# Fitting a helical minibinder to ribosomal protein uL23

This site on the large ribosomal subunit protein uL23, from the Terrabacteria group, posed a mixed chemical problem. Nonpolar side chains lay among charged ones, beside loops with exposed backbone groups. A binder had to cover the greasy parts without stranding polar atoms away from water or crowding like charges together.

The target sequence was: MEITEILRRGIITEKTVKLQEQNQYTFEVAKTATKVDIRRAVETLFKVNVTHVNTMRMPGKPRSIRRRGAAPRPVEAREWKKAIVTLKEGQTIDAMKA

The starting design, a 91-residue minibinder, was: SLPRIAVYIIFFVGLIPEFAEEGRRLVLEIYRNPNLSKYEKALRFLRLLDRQYRLMRREIERRYSKRRRRRIENQYRIARREILREIRANQ

Modelled complex:
Amino acid sequence: MEITEILRRGIITEKTVKLQEQNQYTFEVAKTATKVDIRRAVETLFKVNVTHVNTMRMPGKPRSIRRRGAAPRPVEAREWKKAIVTLKEGQTIDAMKA
Amino acid sequence: SLPRIAVYIIFFVGLIPEFAEEGRRLVLEIYRNPNLSKYEKALRFLRLLDRQYRLMRREIERRYSKRRRRRIENQYRIARREILREIRANQ
Repeated sequence: MEITEILRRGIITEKTVKLQEQNQYTFEVAKTATKVDIRRAVETLFKVNVTHVNTMRMPGKPRSIRRRGAAPRPVEAREWKKAIVTLKEGQTIDAMKA
Repeated sequence: SLPRIAVYIIFFVGLIPEFAEEGRRLVLEIYRNPNLSKYEKALRFLRLLDRQYRLMRREIERRYSKRRRRRIENQYRIARREILREIRANQ
């Protein structure tokens, strides 16, 4: 899987910036991307060593489900995949620093 | 290399969420175009990077601290330098 298809964006928020203190960087990735794909893409793009990759599926914006019968079903928000990548001690990704 | 440059621009434009999806689309249109040489892709990447930075500057100044704006400017300069190197290498 090509690196342009694996990494979609960096996620830079107050919470993810705090994770950077623990050498952890957060990305939105392709839903089909594996941990091996993600490790390879991050190492290639940023010239770093990845020690661990966590992935999780994230819901989009949730919608209320009405109680009354079949109207309307849960509208599936666009599910997306988040990856938290841990780097070798002493390494950073400057492009993602706040 | 062109793949690295493409993802770098995608990440750069994604610093402002409202520009992220369009920016990614524009980069991939260039990167995936089979009728463009490496040189032509690099030239278009340079123009795209400069244009997107210009469009984003107001939001960068509004949203980010002086320190963060300085980092963003450095990221822009690094990306631009890599593109120029690619242009020279394929000229």

Every structure and outcome here was predicted, and none rested on a binding measurement. Each variant made one swap in the binder and was compared with the current lead, the best design up to that point.

## The central patch and its flanks

On helix 1, the binder's F11 lay against target residues R9, G10, F27 and F46. The swap F11→Y made the design less likely to bind, by the model. No reliable placement emerged for the variant. One plausible reason was that the added hydroxyl suited this largely nonpolar patch poorly.

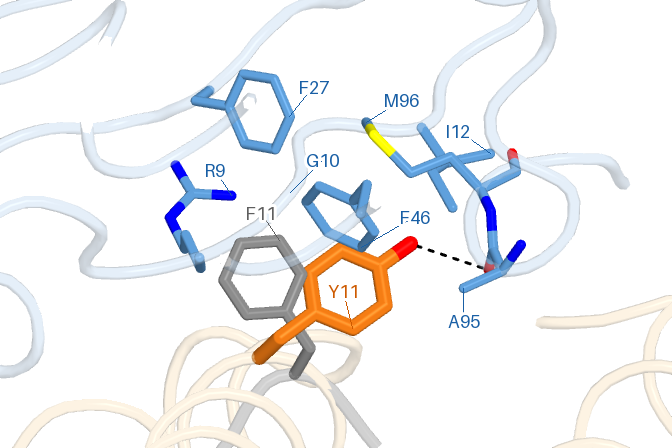
F11→Y is shown with the old side chain in gray, the new one in orange and target residues, including R9, G10, F27 and F46, in blue. Dashes in these pictures mark polar contacts in a single prediction; a bond that most other predictions lack is treated as absent in the text.

L28→A shortened a helix 2 side chain that only grazed the target's T4. The modelled interface held about level. Alanine made no steady contact, and the binder's R24 lost its hydrogen bond to the backbone of target T4. The leucine apparently contributed little directly, but a tie did not displace the current lead.

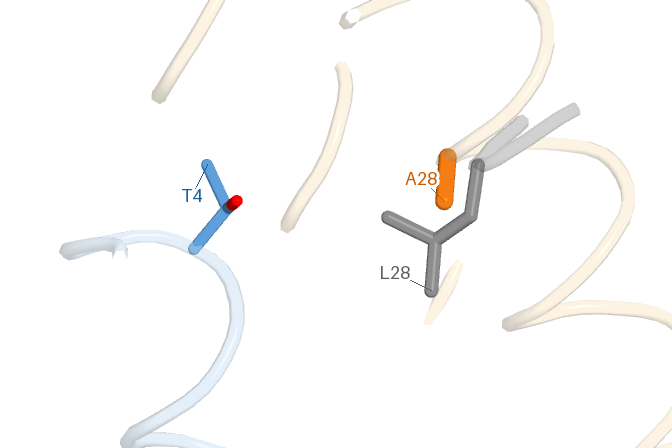
L28→A is shown beside target T4.

On helix 4, Q75→I replaced a glutamine that rested on target A95 and hydrogen-bonded to its backbone. By the model, binding was about as likely as before. Isoleucine kept the packing without the bond, so nonpolar contact may have sufficed in this setting. Elsewhere, the binder's R24 traded its bond to target T4 for packing against target R8.

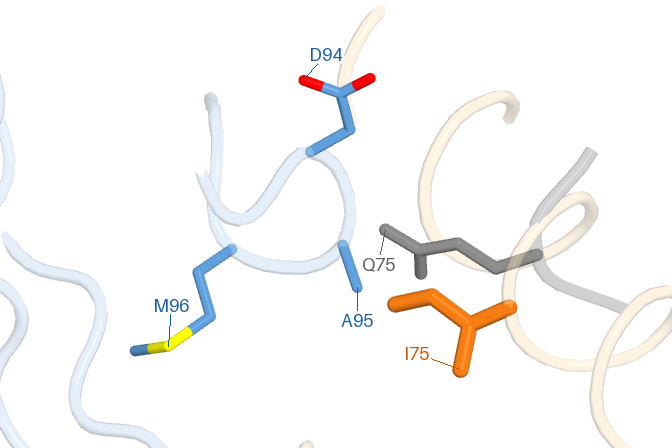
Q75→I is shown with target D94, A95 and M96.

L28→V returned to the leucine that brushed target T4, and the modelled interface deteriorated. Valine found no steady partner, and the binder shifted. Its R32 gained a salt bridge to target E2 and its R68 a hydrogen bond to the backbone of target I12, while its V7 left target T4 and its R68 left target A98. Since alanine had been tolerated, valine's branched shape, which suits helices less well, was a likelier cause than lost bulk.

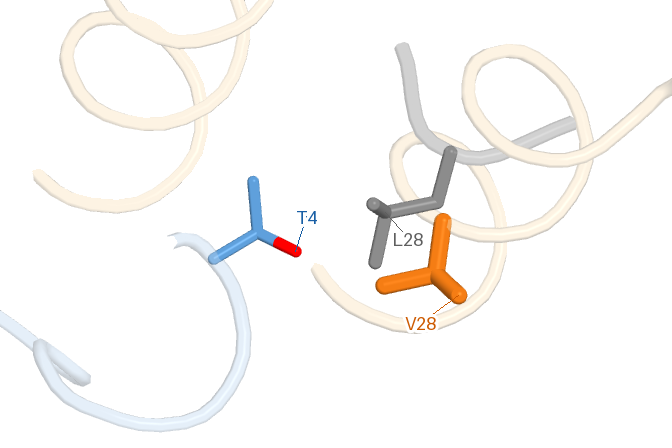
L28→V is shown next to target T4.

## Around the target's N-terminal helix

The binder's R24, on helix 2, hydrogen-bonded to the backbone of target T4 while lying near the like charge of target R8. With R24→V, the design became far less likely to bind, by the model. The complex had no dependable arrangement, suggesting that any relief of repulsion was outweighed by what arginine had supplied.

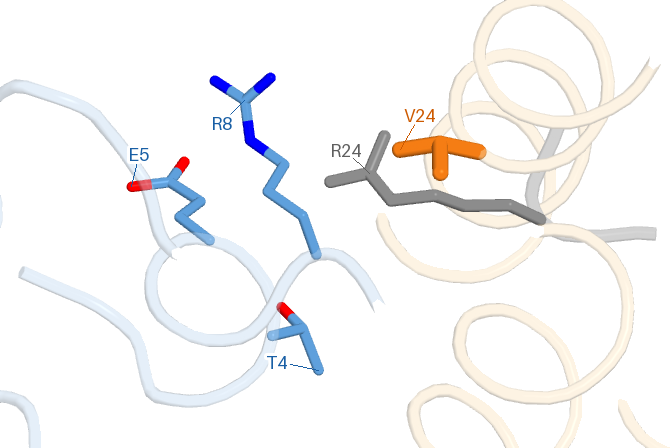
R24→V is shown with target T4, E5 and R8.

P3→W put a large ring near the start of helix 1, where proline had made only glancing contact with target I3 and T4. The modelled interface deteriorated sharply. The binder could not be placed with confidence, perhaps because this edge had no room for a rigid, bulky group.

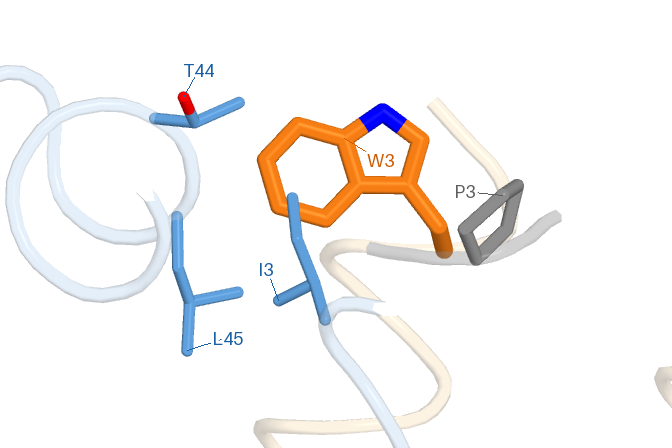
P3→W is shown with target I3, T44 and L45.

R24→F set an aromatic ring in place of the arginine that bonded to target T4. Binding became much less likely, by the model, and the binder's position was uncertain. Restoring bulk without polarity did not appear to stand in for arginine.

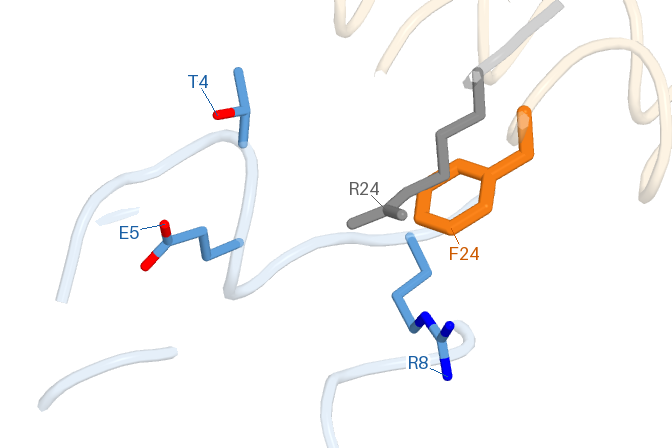
R24→F is shown near target T4, E5 and R8.

R24→Q exchanged the same arginine, near target T4 and R8, for a neutral hydrogen-bond donor. A large deterioration of the modelled interface followed, with no trustworthy pose. Polarity alone seemed insufficient, possibly because glutamine had a shorter reach.

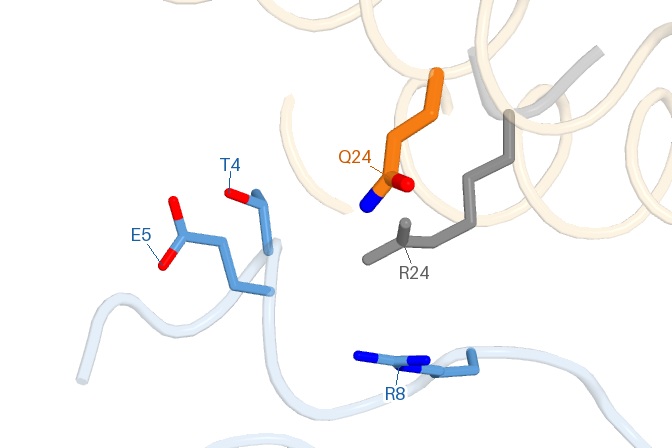
R24→Q is shown alongside target T4, E5 and R8.

R24→L offered a nonpolar, helix-friendly side chain instead of the arginine bonded to target T4. By the model, this variant was far less likely to bind, and it had no well-defined placement. Together, these swaps suggested a need for arginine's combination of length and charge, although the contacts did not establish why.

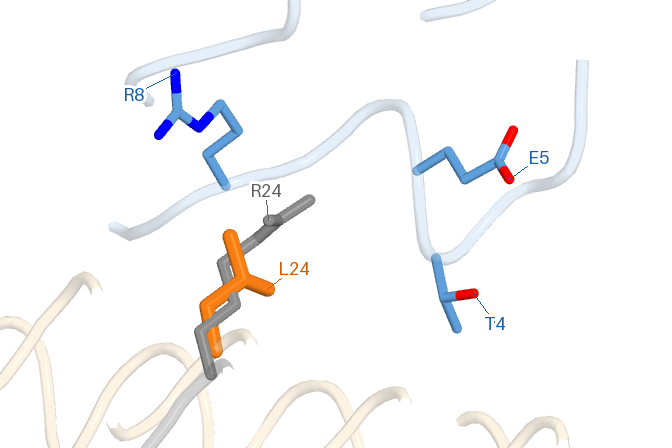
R24→L is shown facing target T4, E5 and R8.

## The target's loops and the rim of the site

On helix 4, the binder's R68 lay against target K97 and A98 and hydrogen-bonded to the K97 backbone. R68→N improved the modelled interface, and this variant became the current lead. The binder settled into a shifted position, with its N68 on target I12, its I10 and F11 on target R8, and its R71 on target V17. A shorter, neutral side chain may have permitted this seating by removing a positive charge beside the target's lysine. The binder's R24 lost its bond to target T4, so that bond alone probably did not explain the need for arginine at position 24.

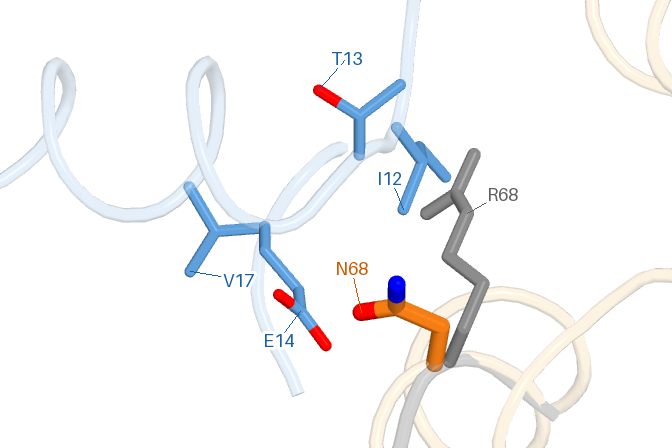
R68→N is shown with target I12, T13, E14 and V17, with the old binder laid onto the new pose.

P17→D introduced an acid on helix 2, where proline had scarcely reached target R63. The design was less likely to bind than the current lead, by the model. Aspartate formed a salt bridge with target R9, which also gained a hydrogen bond from the backbone of binder G14, but binder N68 came off target I12. The new polar contacts, which had to compete with water, may not have repaid the lost packing.

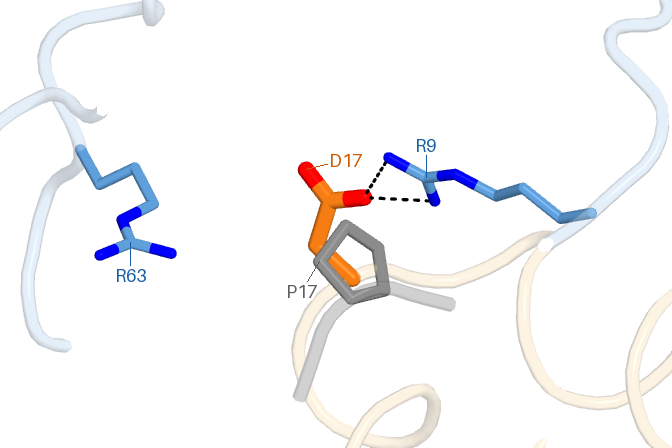
P17→D is shown with target R9 and R63.

R71→I changed a helix 4 arginine that leaned on target I12, V17 and A98. The modelled interface improved greatly, and the swap joined N68 in the current lead. Isoleucine nestled against target I12, M96, K97 and A98, while binder Q75 regained its packing and backbone hydrogen bond at target A95. Binder Y8, F11 and N74 lost packing with target A95, R8 and A98, respectively. A compact hydrophobe probably matched this mostly nonpolar surface better than a long cation near target K97.

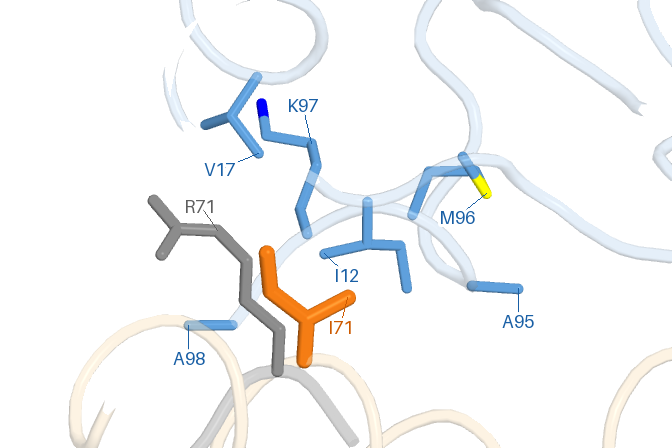
R71→I is shown among target I12, V17, A95, M96, K97 and A98.

Q75→M removed the amide that bonded to the backbone of target A95 and lay against that residue. By the model, binding became less likely. Methionine touched target I12 instead. Binder S65 gained a hydrogen bond to target E14 and binder I71 reached target V17, while binder R24 stopped packing against target R8. Isoleucine at position 75 had kept contact with target A95 and been tolerated, so leaving A95 may have been the cost, though the two swaps were made on different leads.

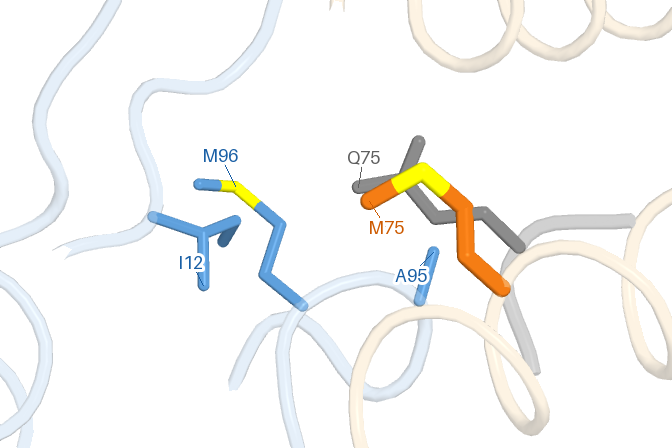
Q75→M is shown with target I12, A95 and M96.

## Helix 1 and the central patch

P3→R placed a long, charged side chain where proline skimmed target I3 and T4. The modelled interface was essentially unchanged, and proline stayed. Arginine rested against target I3, and its flexibility may have let it fit where tryptophan had not.

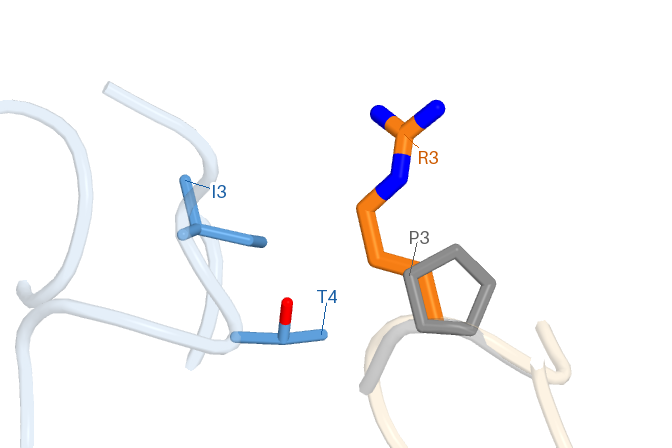
P3→R is shown beside target I3 and T4.

In the current lead, the binder's F11 touched target L7, R9, G10, F27, F46 and M96. F11→Q left the design about as likely to bind, by the model, and was not kept. Glutamine packed only against target R9, while binder V7 gained contact with target L7 and binder E21 formed a salt bridge with target R78. Those gains may have offset the losses, and the ring itself appeared dispensable.

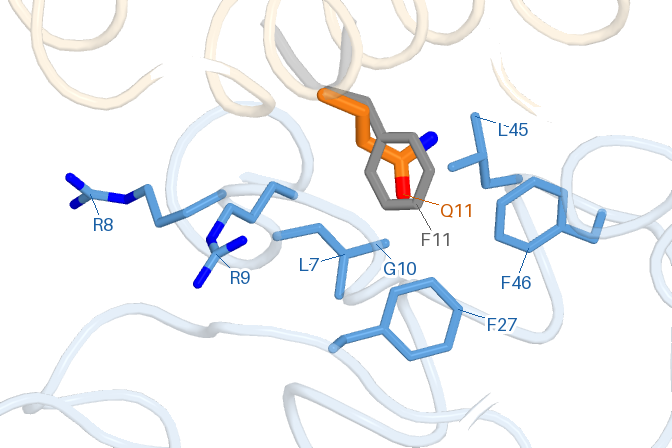
F11→Q is shown with target residues including L7, R9, F27 and F46.

F11→Y was then made on this lead, adding a hydroxyl to the ring that spanned the same target patch. The modelled interface deteriorated severely. Tyrosine retained all the partners except target L7, and binder R4 gained packing against target K47. These modest changes hardly explained the size of the effect. A rigid ring may have held its hydroxyl in nonpolar surroundings, whereas glutamine could bend its polar end away.

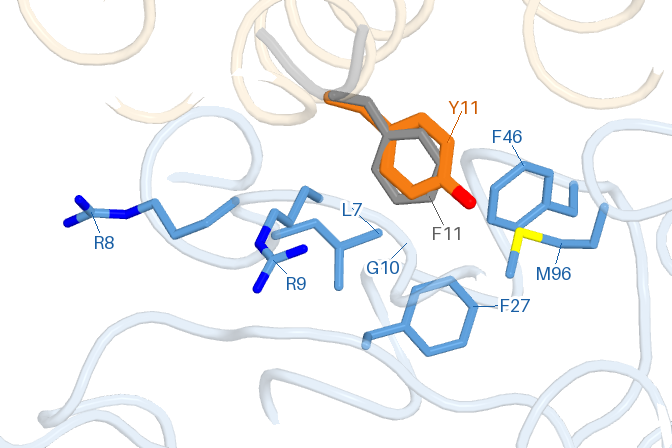
F11→Y is shown amid target L7, R9, G10, F27, F46 and M96.

F11→M substituted a flexible, nonpolar chain for the ring lying on target F27, F46 and their neighbours. By the model, this variant was more likely to bind, and it became the current lead. Methionine contacted target L7, R9, F27 and F46 but no longer G10 or M96. Its ability to conform to the patch probably mattered more than the breadth of its contacts.

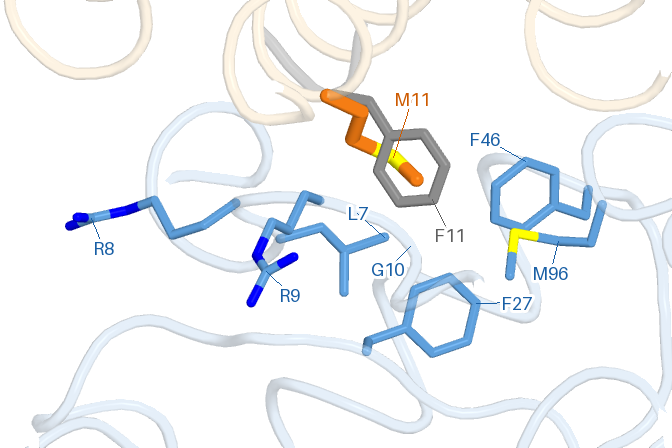
F11→M is shown with target L7, R9, G10, F27, F46 and M96.

## The outer contacts of helices 4 and 2

The binder's I78, on helix 4, sat against target D94 and A95. After I78→M, the modelled interface neither improved nor deteriorated appreciably, and isoleucine was retained. Methionine met the same partners, suggesting that extra reach offered nothing here.

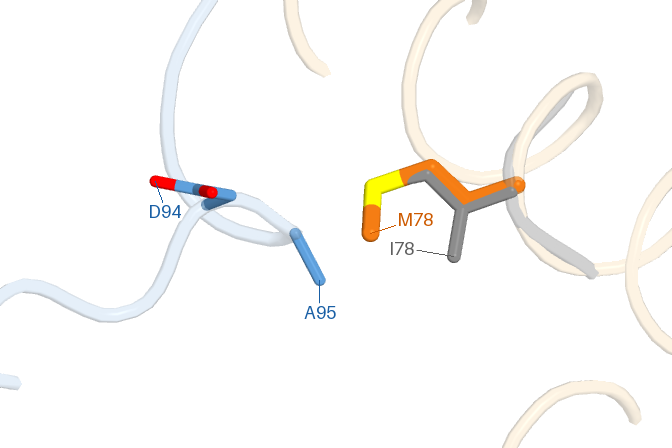
I78→M is shown next to target D94 and A95.

Y31→L replaced a helix 2 tyrosine that lay on target T4. The likelihood of binding stayed about the same, by the model, and the swap was not carried forward. Leucine only brushed T4, and binder R32 lost its salt bridge to target E5. Helix 1 may have compensated: its R4 bonded to the backbone of target T44, and its V7 and Y8 met target I3 and L45, respectively.

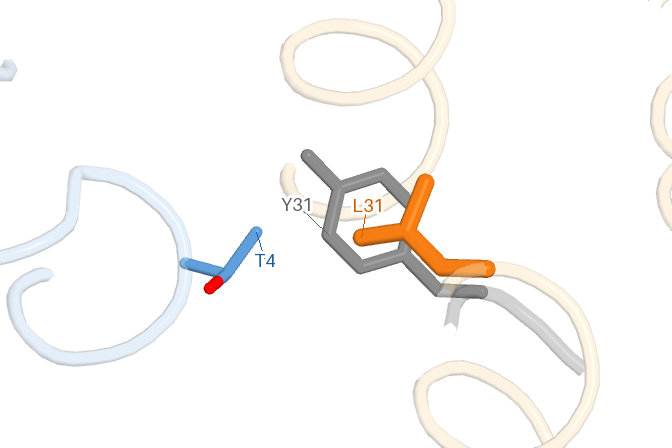
Y31→L is shown with target T4.

## The whole interface

The best design overall combined R68→N, R71→I and F11→M. It had a confidently predicted interface and was far more likely to bind than the starting design, by the model.

Its sequence was: SLPRIAVYIIMFVGLIPEFAEEGRRLVLEIYRNPNLSKYEKALRFLRLLDRQYRLMRREIERRYSKRNRRIIENQYRIARREILREIRANQ

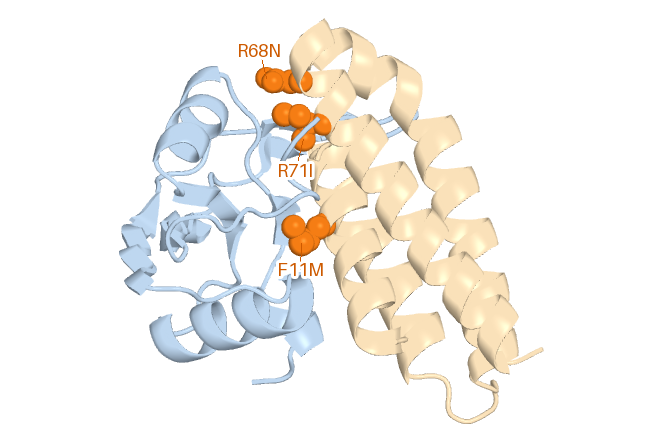
The whole final complex is shown with the target in pale blue, the binder in pale orange and the side chains that differ from the start as orange spheres.

The predictions favored nonpolar side chains fitted to two target surfaces. Binder position 11 did best with flexible methionine against target L7, R9, F27 and F46, supported by binder V7 and Y8. Position 71 gave the largest gain with isoleucine between target I12 and the M96 to A98 stretch, and neighbouring position 68 preferred a short, neutral asparagine to arginine.

Around these surfaces, the predictions favored keeping arginine at binder position 24, despite the nearby target R8, and a side chain at position 75 that stayed on target A95, as glutamine did. Binder positions 31 and 78 tolerated the nonpolar alternatives tried. The choices to avoid were tyrosine at 11, tryptophan at 3, valine at 28, methionine at 75, the uncharged replacements tried at 24, and aspartate at 17, where a new salt bridge came with a poorer modelled interface.